Editing a nanobody against ubiquitin carboxyl-terminal hydrolase 37-like

Target, from Archocentrus centrarchus (possibly one domain of the protein): MNELTLTLSPLCLCVRFPNIGNSCYMNSCLQSLLSIQDFICDISCQKDLWSSVPEAQLLRRLIDIRDCRESTDYGVKNSRLWSFKRAFATYALDYGDSRQKDAHEFLMLLVNHIQMMSPHLQQHAAVLGQSYTCPVEGNFFFQMENTRTCKSCGVQSSHKEDFTGLSLDLVPEGSIMGMLEVYLKEKELEFRCECGGMISGMESSFDSLPRVLILHLKRFCITLQSGEAA

Starting nanobody: QVQLVESGGGLVQAGGTLKLSCAASGSILSMGFMAWYRQAPGKQRELVASIPYGRYREYADSVKGRFTISKDNAENTLYLRMNSLKPEDTAVYYCKAHKYELFRSQEYWGQGTQVTVSS

In silico complex, binder last:
């Protein structure tokens, strides 16, 4: 059994959302995303652009949940979480039922849906003589450069790749920095170089940095069942 | 590796109908988001219609009610049926697929197919 631990900016969680039909992972992801001030502010600041566009209903539902986050009225919280789930199911049909879902998949779909709204909202904004900036791209986007170096001749080749976060393997006694160091560390790979060498090193480095770096911590335990004990 | 090949473009009179096809070489279930874009001469590429992950369909305001996006999982093909064509619909039409992955997204484009609507 694979358990995945999602780590976003760990802010205060003094107010929790009600559980609506096996929604534990949804609530956790929403709590984490809503705690990223710059991300939520970028959504709120562009409300004039997206509030009249039906295709942007998911953004409205996020702000509605943010607005009641500190409320003690569980009826309002419950209602707004259901409205969000319903809007999300418009884009991800499997999420319209009460079955338990993978928080990893939920985060993937949510982030990607927000990104995919951008072309439509940009076209809408352009009609108004304005511009729209995707909150995901504005806060989480960055590039990594992957460099292969032949161990025989030293020739290098590089490839850039776009990211909105990183998935890290857990390390024993692991700190966040230690897990990141393992991710970036040169790894040996088999590669037939034109020089005839068969061994290369592959390493990763940041080509650009995001405003906020999202780290997803993987737990690969063939025999263990709990990720919370880590 | 996903490859996308568009077909079905051509010259048509105003008011006419065309059906564009986009054949995919990979599994369409792994794409996550499929769309048609178009680019008229001297203009930026714009979204025409999309099928996000799931069953929801999105259309640009300029084509609502005239264009229909659909897909056929058995044929691994995306379609755009264009009715009531206007000269302003003249453009190169591109198929796009966007594979959803956690923290990464892979974007695939076709080479485009020309649609010309004469008045």
């Amino acid at each position: 059994m694979n358990e995945l631990t999602l780590t976003l900016s760990p802010l205060c969680l003094c107010v929790r959302f009600p559980n609506i039909g096996n929604s534990c992972y949804m609530n956790s992801c929403l709590q984490s995303l809503l705690s990223i001030q710059d991300f939520i502010c970028d959504i709120s600041c562009q409300k004039d652009l997206w509030s009249s566009v039906p295709e942007a209903q998911l953004l409205r539902r996020l702000i509605d949940i943010r607005d009641c986050r500190e409320s003690t009225d569980y009826g309002v919280k419950n209602s707004r979480l259901w409205s969000f789930k319903r809007a999300f199911a418009t884009y991800a049909l499997d999420y319209g039922d009460s079955r338990q879902k993978d928080a990893h998949e939920f985060l993937m779909l949510l982030v990607n849906h927000i990104q995919m709204m951008s072309p439509h909202l940009q076209q809408h904004a352009a009609v108004l003589g304005q511009s729209y900036t995707c909150p995901v791209e504005g806060n989480f986007f960055f590039q990594m450069e992957n460099t292969r170096t032949c161990k025989s001749c030293g020739v290098q080749s590089s490839h850039k790749e776009d990211f909105t976060g990183l998935s890290l393997d857990l390390v024993p006694e692991g700190s966040i920095m230690g897990m990141l160091e393992v991710y970036l560390k040169e790894k040996e790979l088999e590669f037939r170089c034109e020089c005839g060498g068969m061994i290369s090193g592959m390493e990763s480095s940041f080509d650009s940095l995001p405003r906020v770096l999202i780290l997803h911590l993987k737990r690969f335990c063939i025999t263990l069942q709990s990720g919370e004990a880590a | 590796q996903v490859q996308l090949v568009e077909s079905g473009g051509g010259l048509v009179q105003a008011g006419g109908t065309l059906k564009l096809s986009c054949a995919a070489s990979g599994s369409i279930l792994s794409m996550g988001f499929m769309a048609w874009y178009r680019q008229a001469p001297g203009k930026q590429r714009e979204l025409v219609a999309s099928i996000p992950y799931g069953r929801y369909r999105e259309y640009a305001d300029s084509v609502k009610g005239r264009f229909t996006i659909s897909k056929d999982n058995a044929e691994n093909t995306l379609y755009l049926r264009m009715n009531s064509l206007k000269p302003e619909d003249t453009a190169v039409y591109y198929c796009k697929a966007h594979k959803y992955e956690l923290f990464r997204s892979q974007e695939y484009w076709g080479q485009g197919t020309q649609v010309t609507v004469s008045s």

Residues are numbered sequentially along each chain, not by an antibody scheme. The site has a helical face, including target Y91, N112, H113 and M116, and a stretch of strand and loop around target E161 to S167, I214 and H216. The binder's CDR1 and CDR2 lie against the helices, while CDR3 reaches both regions. Every structure and binding effect here is a computed prediction, not a measurement. Each step edits the working design, the best so far, and is judged against it.

Problem 1. Does Y53G/F103Y enhance predicted binding to the target?

Solution. No, it sharply reduces predicted binding. In CDR2, Y53 rests on target A92 and L109, while F103 in CDR3 nestles among target L107, L166, I214 and H216. One ring is removed and the other gains a hydroxyl. No reliable pose emerges, and the two effects cannot be separated here.

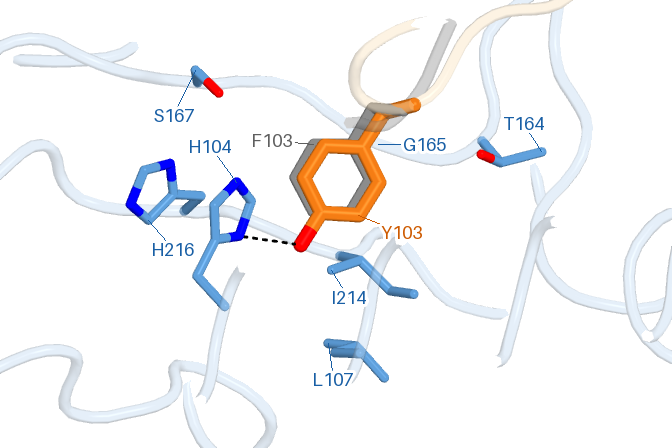
F103Y near target L107, I214 and H216, with the old side chain gray, the new one orange and target residues blue. These views use one predicted model apiece and draw its polar contacts as dashes; the text counts only contacts that most of the models share.

Problem 2. In your opinion, does F33Y/E101L push the modelled affinity up or down?

Solution. Far down, by prediction. F33 in CDR1 touches target M116, and E101 in CDR3 makes a backbone hydrogen bond to target N112. Leucine could in principle keep that bond, and with the variant's placement uncertain, the contacts do not identify the cause.

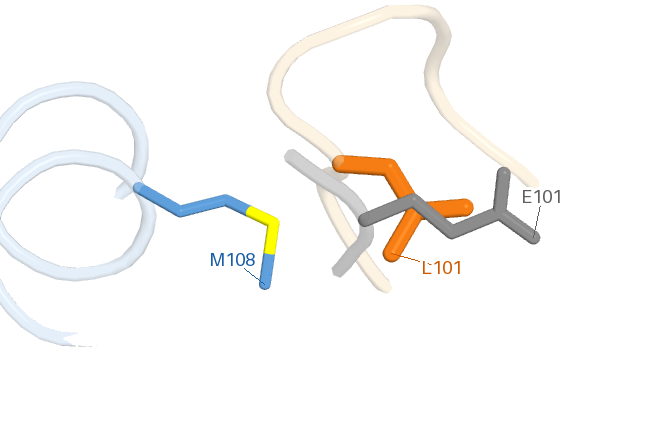
E101L beside target M108.

Problem 3. Does computed binding get worse or better with S105R?

Solution. Worse, most likely. S105 in CDR3 only grazes target N112. A long, charged arginine may be awkward in this version of the loop, but there is no trustworthy pose to confirm it.

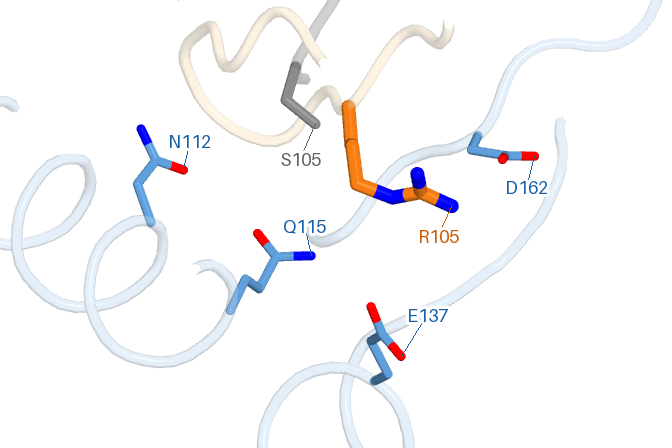
S105R with target N112, Q115, E137 and D162.

Problem 4. Suppose Y56F is swapped in. Is that an upgrade for predicted binding?

Solution. No, a predicted downgrade. Y56 in CDR2 lies against target T90 and Y91. Phenylalanine keeps the ring, so the hydroxyl seems to matter, though the variant's contacts are unresolved.

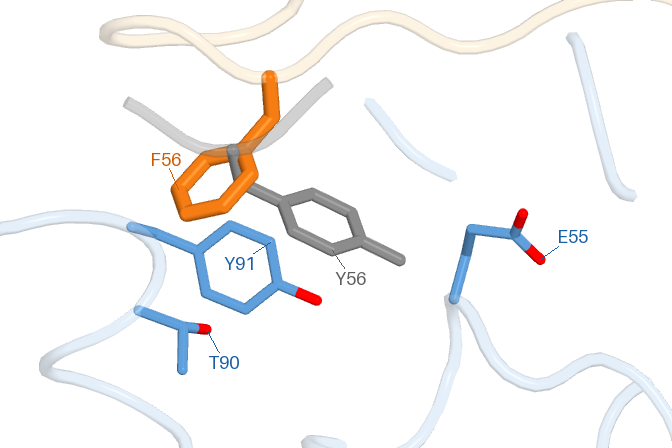
Y56F with target E55, T90 and Y91.

Problem 5. How would you rate Y56T/L102M for modelled binding?

Solution. Very harmful, most likely. Threonine removes the ring beside target T90 and Y91. Methionine replaces a CDR3 leucine that touches target H104, L107, M108 and H216. The resulting complex is too uncertain to assign the loss to either edit.

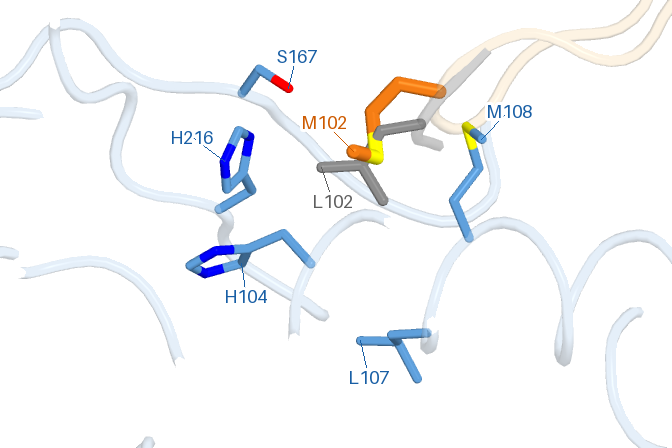
L102M among target H104, L107, M108 and H216.

Problem 6. What does Y56L/H98Y do to the computed strength of the complex?

Solution. It is predicted to weaken it, leaving no dependable pose. Position 56 again loses its tyrosine, and H98 in CDR3, which leans on target M116, becomes bulkier. The result fits a preference for Y56, but H98Y may contribute.

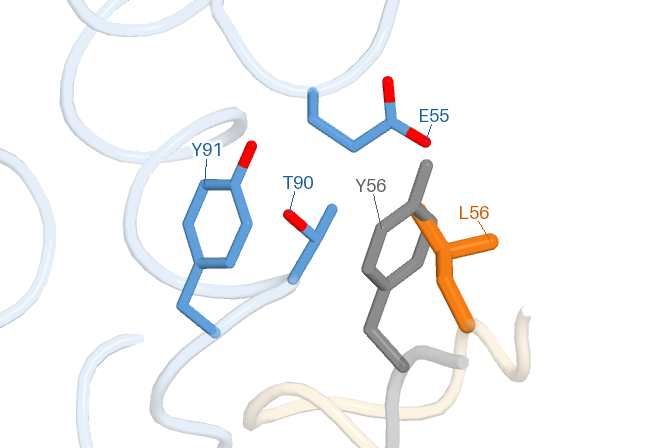
Y56L with target E55, T90 and Y91.

Problem 7. Does F103Y alone enhance predicted binding?

Solution. No, it greatly reduces predicted binding. F103 fills a largely nonpolar recess while its backbone hydrogen bonds to target T164. The variant cannot be placed reliably. Perhaps the recess, with the loop as it stands, offers the added hydroxyl neither room nor a partner.

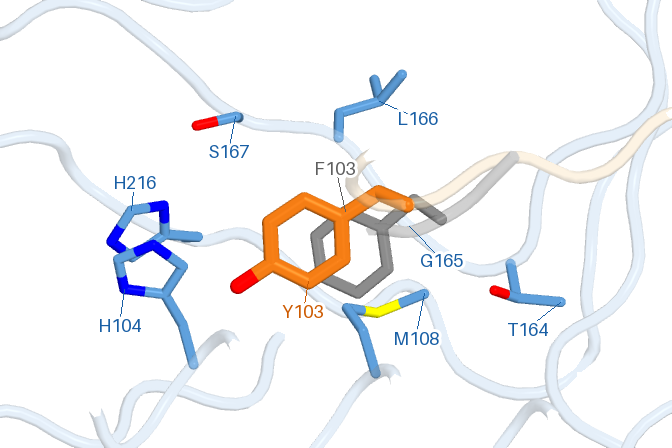
F103Y with target H104, T164, L166 and H216.

Problem 8. Would you say Y100L/R104Y pushes the expected affinity up or down?

Solution. Steeply down, in the model. In CDR3, Y100 sits among target L109, N112 and M116 and hydrogen bonds to H113. Binder R104 forms a salt bridge with target E161 and lies on F163. The new contacts are unknown, but leucine cannot supply that hydrogen bond, nor tyrosine that charge.

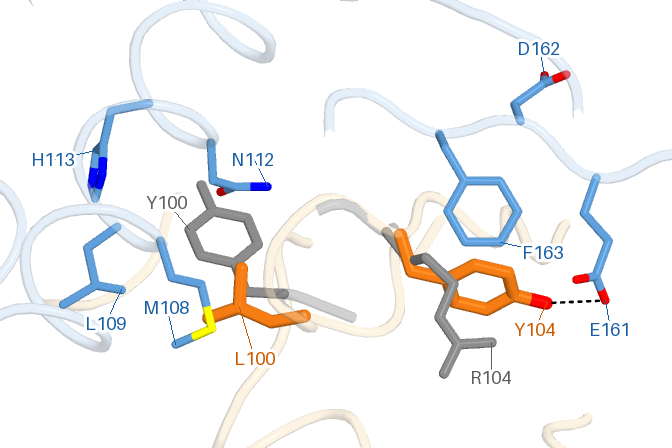
Y100L/R104Y with target N112, H113, E161 and F163.

Problem 9. Is modelled binding worse or better with Y100A?

Solution. Much worse, most likely. Alanine removes both the ring and the hydroxyl that engage the target helix, and no convincing pose remains. This single edit suggests that Y100 is an anchor.

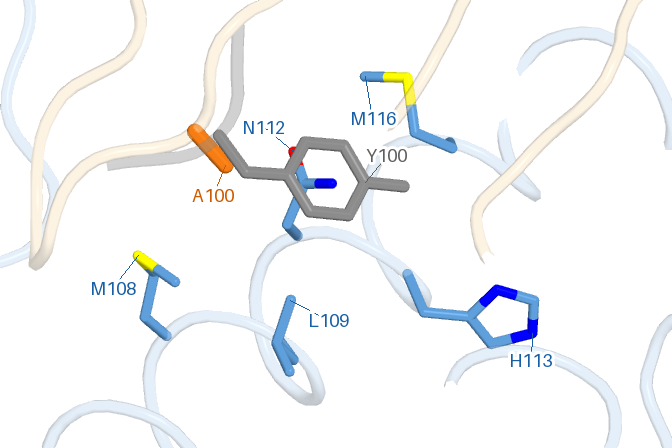
Y100A against target L109, N112, H113 and M116.

Problem 10. Suppose F103M goes in. Would predicted binding be upgraded?

Solution. No, a large downgrade is predicted, with the pose in doubt. Methionine is nonpolar but flexible, so the recess by target I214 and H216 probably calls for a flat ring as well as hydrophobicity. The starting nanobody remains the working design.

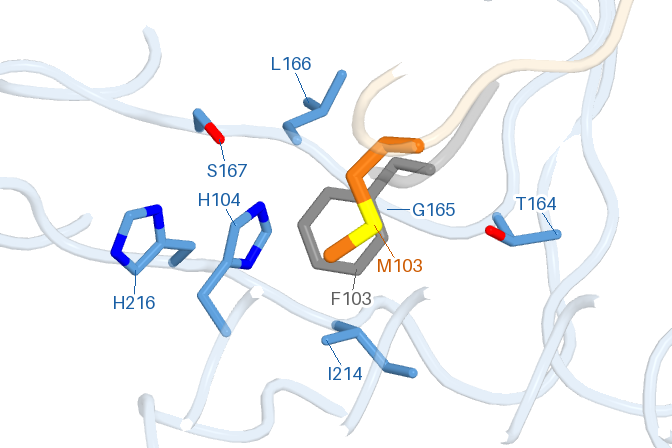
F103M among target T164, L166, I214 and H216.

Problem 11. How does E58I rate for computed binding?

Solution. Beneficial, most likely. E58 in CDR2 lies against target E55, an acid beside an acid. Isoleucine keeps that contact and adds target H120, plausibly trading repulsion for packing.

The pose also shifts. Binder S50 gains a hydrogen bond to target H120, and Y100 reaches target Q115. Meanwhile Y56 leaves target Y91, H98 leaves target M116, and E101 loses its bond to target N112. E58I is carried forward.

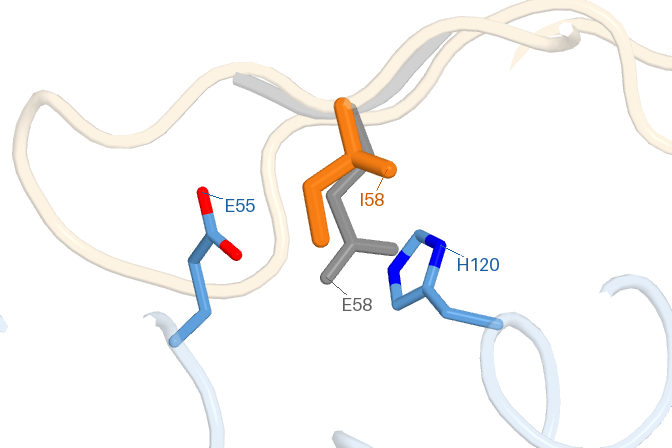
E58I with target E55 and H120, the old binder laid onto the new pose.

Problem 12. What does G32N/G54N do to the predicted strength of the complex?

Solution. It strengthens the modelled complex. G32 in CDR1 only brushes target Y95 and M116, whereas N32 settles against M116. In CDR2, G54 skims target D94, and N54 finds no lasting partner. Binder Y56 loses contact with target E55, and F103 loses one hydrogen bond to target T164. The added packing may help, as may replacing two flexible glycines, but neither edit is tested alone. Both join the working design.

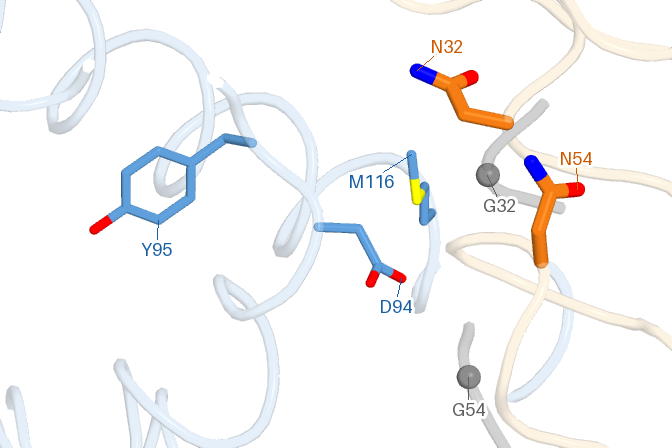
G32N/G54N with target D94, Y95 and M116.

Problem 13. Does P52F/L102G enhance computed binding?

Solution. Yes, it is predicted to. P52 in CDR2 touches target M117, and F52 spans both M117 and Y91, nonpolar partners that suit a ring. G102 gives up leucine's contacts with target H104, L107, M108 and H216, but makes a backbone hydrogen bond to target N112.

Nearby, F103 reaches target M108 and regains its lost bond to T164, while S105 pairs backbone to backbone with target D162. Glycine may let CDR3 seat more closely, although the credit belongs to the pair. Both edits are kept.

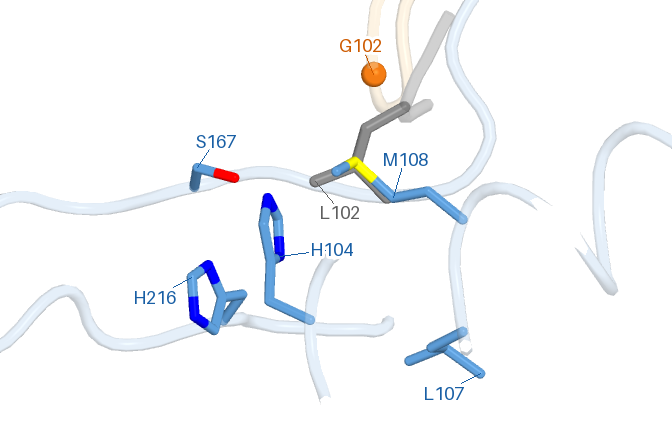
L102G with target H104, L107, M108 and H216.

Problem 14. In your view, does F103Y/S105R move the predicted affinity up or down?

Solution. Neither direction, it seems. Y103 gains a hydrogen bond to target H104 but loses contact with L166 and H216. R105 keeps the backbone pairing and adds salt bridges to target E137 and D162, a hydrogen bond to Q115 and packing against F141.

Each edit alone harms the starting design, so the loop with G102 may be more accommodating. Still, the extra contacts bring no net gain, perhaps because polar groups must shed water to make them. Neither edit is kept.

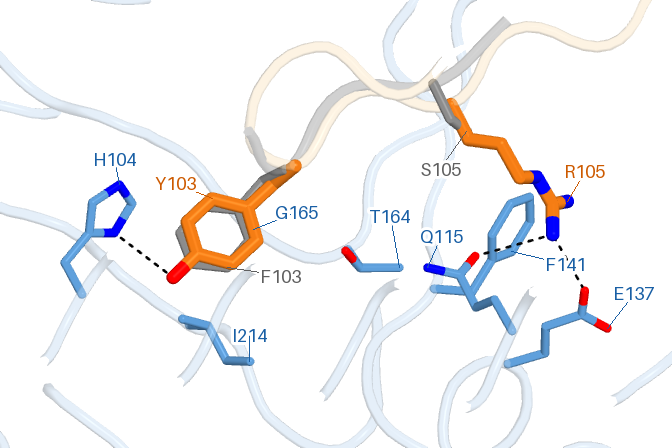
F103Y/S105R with target H104, Q115, E137 and F141.

Problem 15. On the present working design, is computed binding worse or better with Y53G/F103Y?

Solution. Far worse, most likely. Y53 now lies on target Y91 and M116 and hydrogen bonds to H113, and glycine keeps none of this. Binder N32 also leaves target M116, and R55 and Y56 lose their bonds to the target T90 backbone, although K64 gains a salt bridge to target E55. Y103 again bonds to target H104. Its tolerance in the previous step points toward Y53G as the main cost, without proving it.

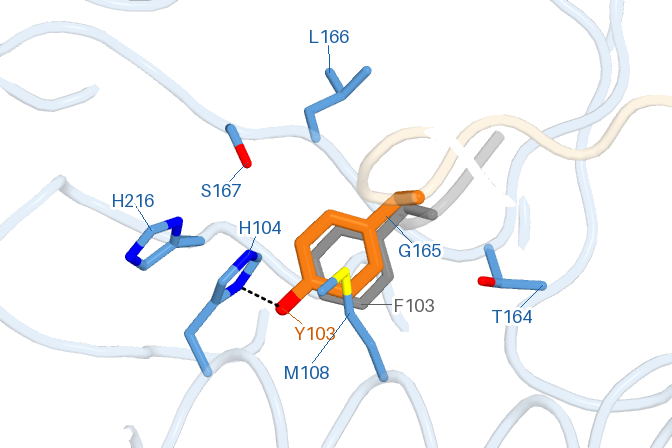
F103Y among target H104, M108, L166 and H216.

Problem 16. Suppose F33W/Y53G is swapped in. Is that an upgrade for modelled binding?

Solution. No, a predicted downgrade. W33 keeps target M116 and P119 and adds Q115, but G53 again makes no stable contact. The neighbours rearrange: F52 trades target M117 for M116, N32 leaves target M116, and Y56 meets target H113 while losing its bond to T90. Binder K64 pairs with target E55. These adjustments apparently fail to replace the missing tyrosine.

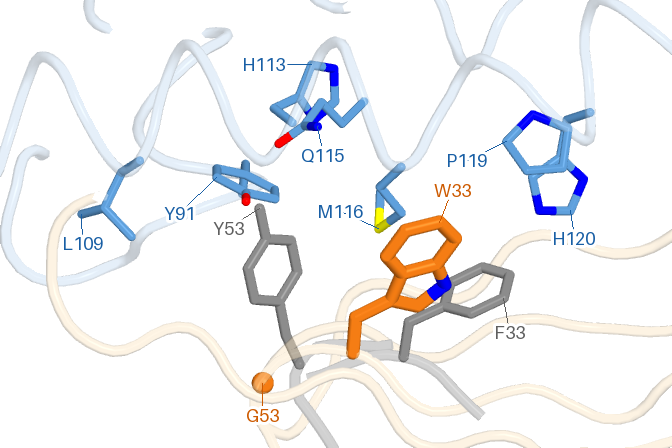
F33W/Y53G with target Y91, H113, Q115, M116 and P119.

Problem 17. How would you rate F33W/S105R for predicted binding?

Solution. Neutral, most likely. W33 touches target M116 and P119 just as phenylalanine does. R105 again adds salt bridges to target E137 and D162 and a hydrogen bond to Q115, with no net benefit for the pair. Tryptophan thus seems tolerable, which further implicates Y53G in the previous step. The working design stands.

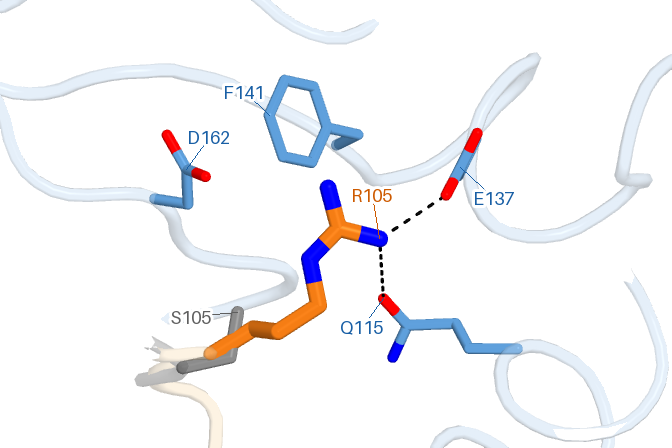
S105R with target Q115, E137, F141 and D162.

The best design carries G32N/P52F/G54N/E58I/L102G. It is predicted to bind far better than the start, with a confidently modelled interface.

Final nanobody: QVQLVESGGGLVQAGGTLKLSCAASGSILSMNFMAWYRQAPGKQRELVASIFYNRYRIYADSVKGRFTISKDNAENTLYLRMNSLKPEDTAVYYCKAHKYEGFRSQEYWGQGTQVTVSS

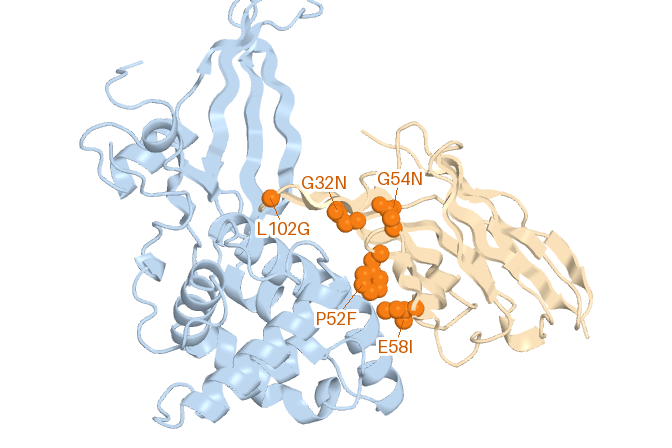
The final complex, target pale blue and binder pale orange, with side chains that differ from the start as orange spheres.

For this target, the predictions favor aromatic side chains across the helical face: binder F33, F52, Y53, Y56 and Y100 over target Y91, M116, M117 and their neighbours. They favor nonpolar I58 over an acid beside target E55, and asparagines at 32 and 54 as a pair. In CDR3 they favor F103 in the recess by target I214 and H216, keeping R104 beside target E161, and backbone bonds to target N112, D162 and T164, with glycine at 102 accompanying F52.

They argue against shrinking Y53 or Y100, replacing Y56, or putting methionine at 103. Tyrosine at 103, arginine at 105 and tryptophan at 33 at best break even in the combinations tried, even when they add contacts.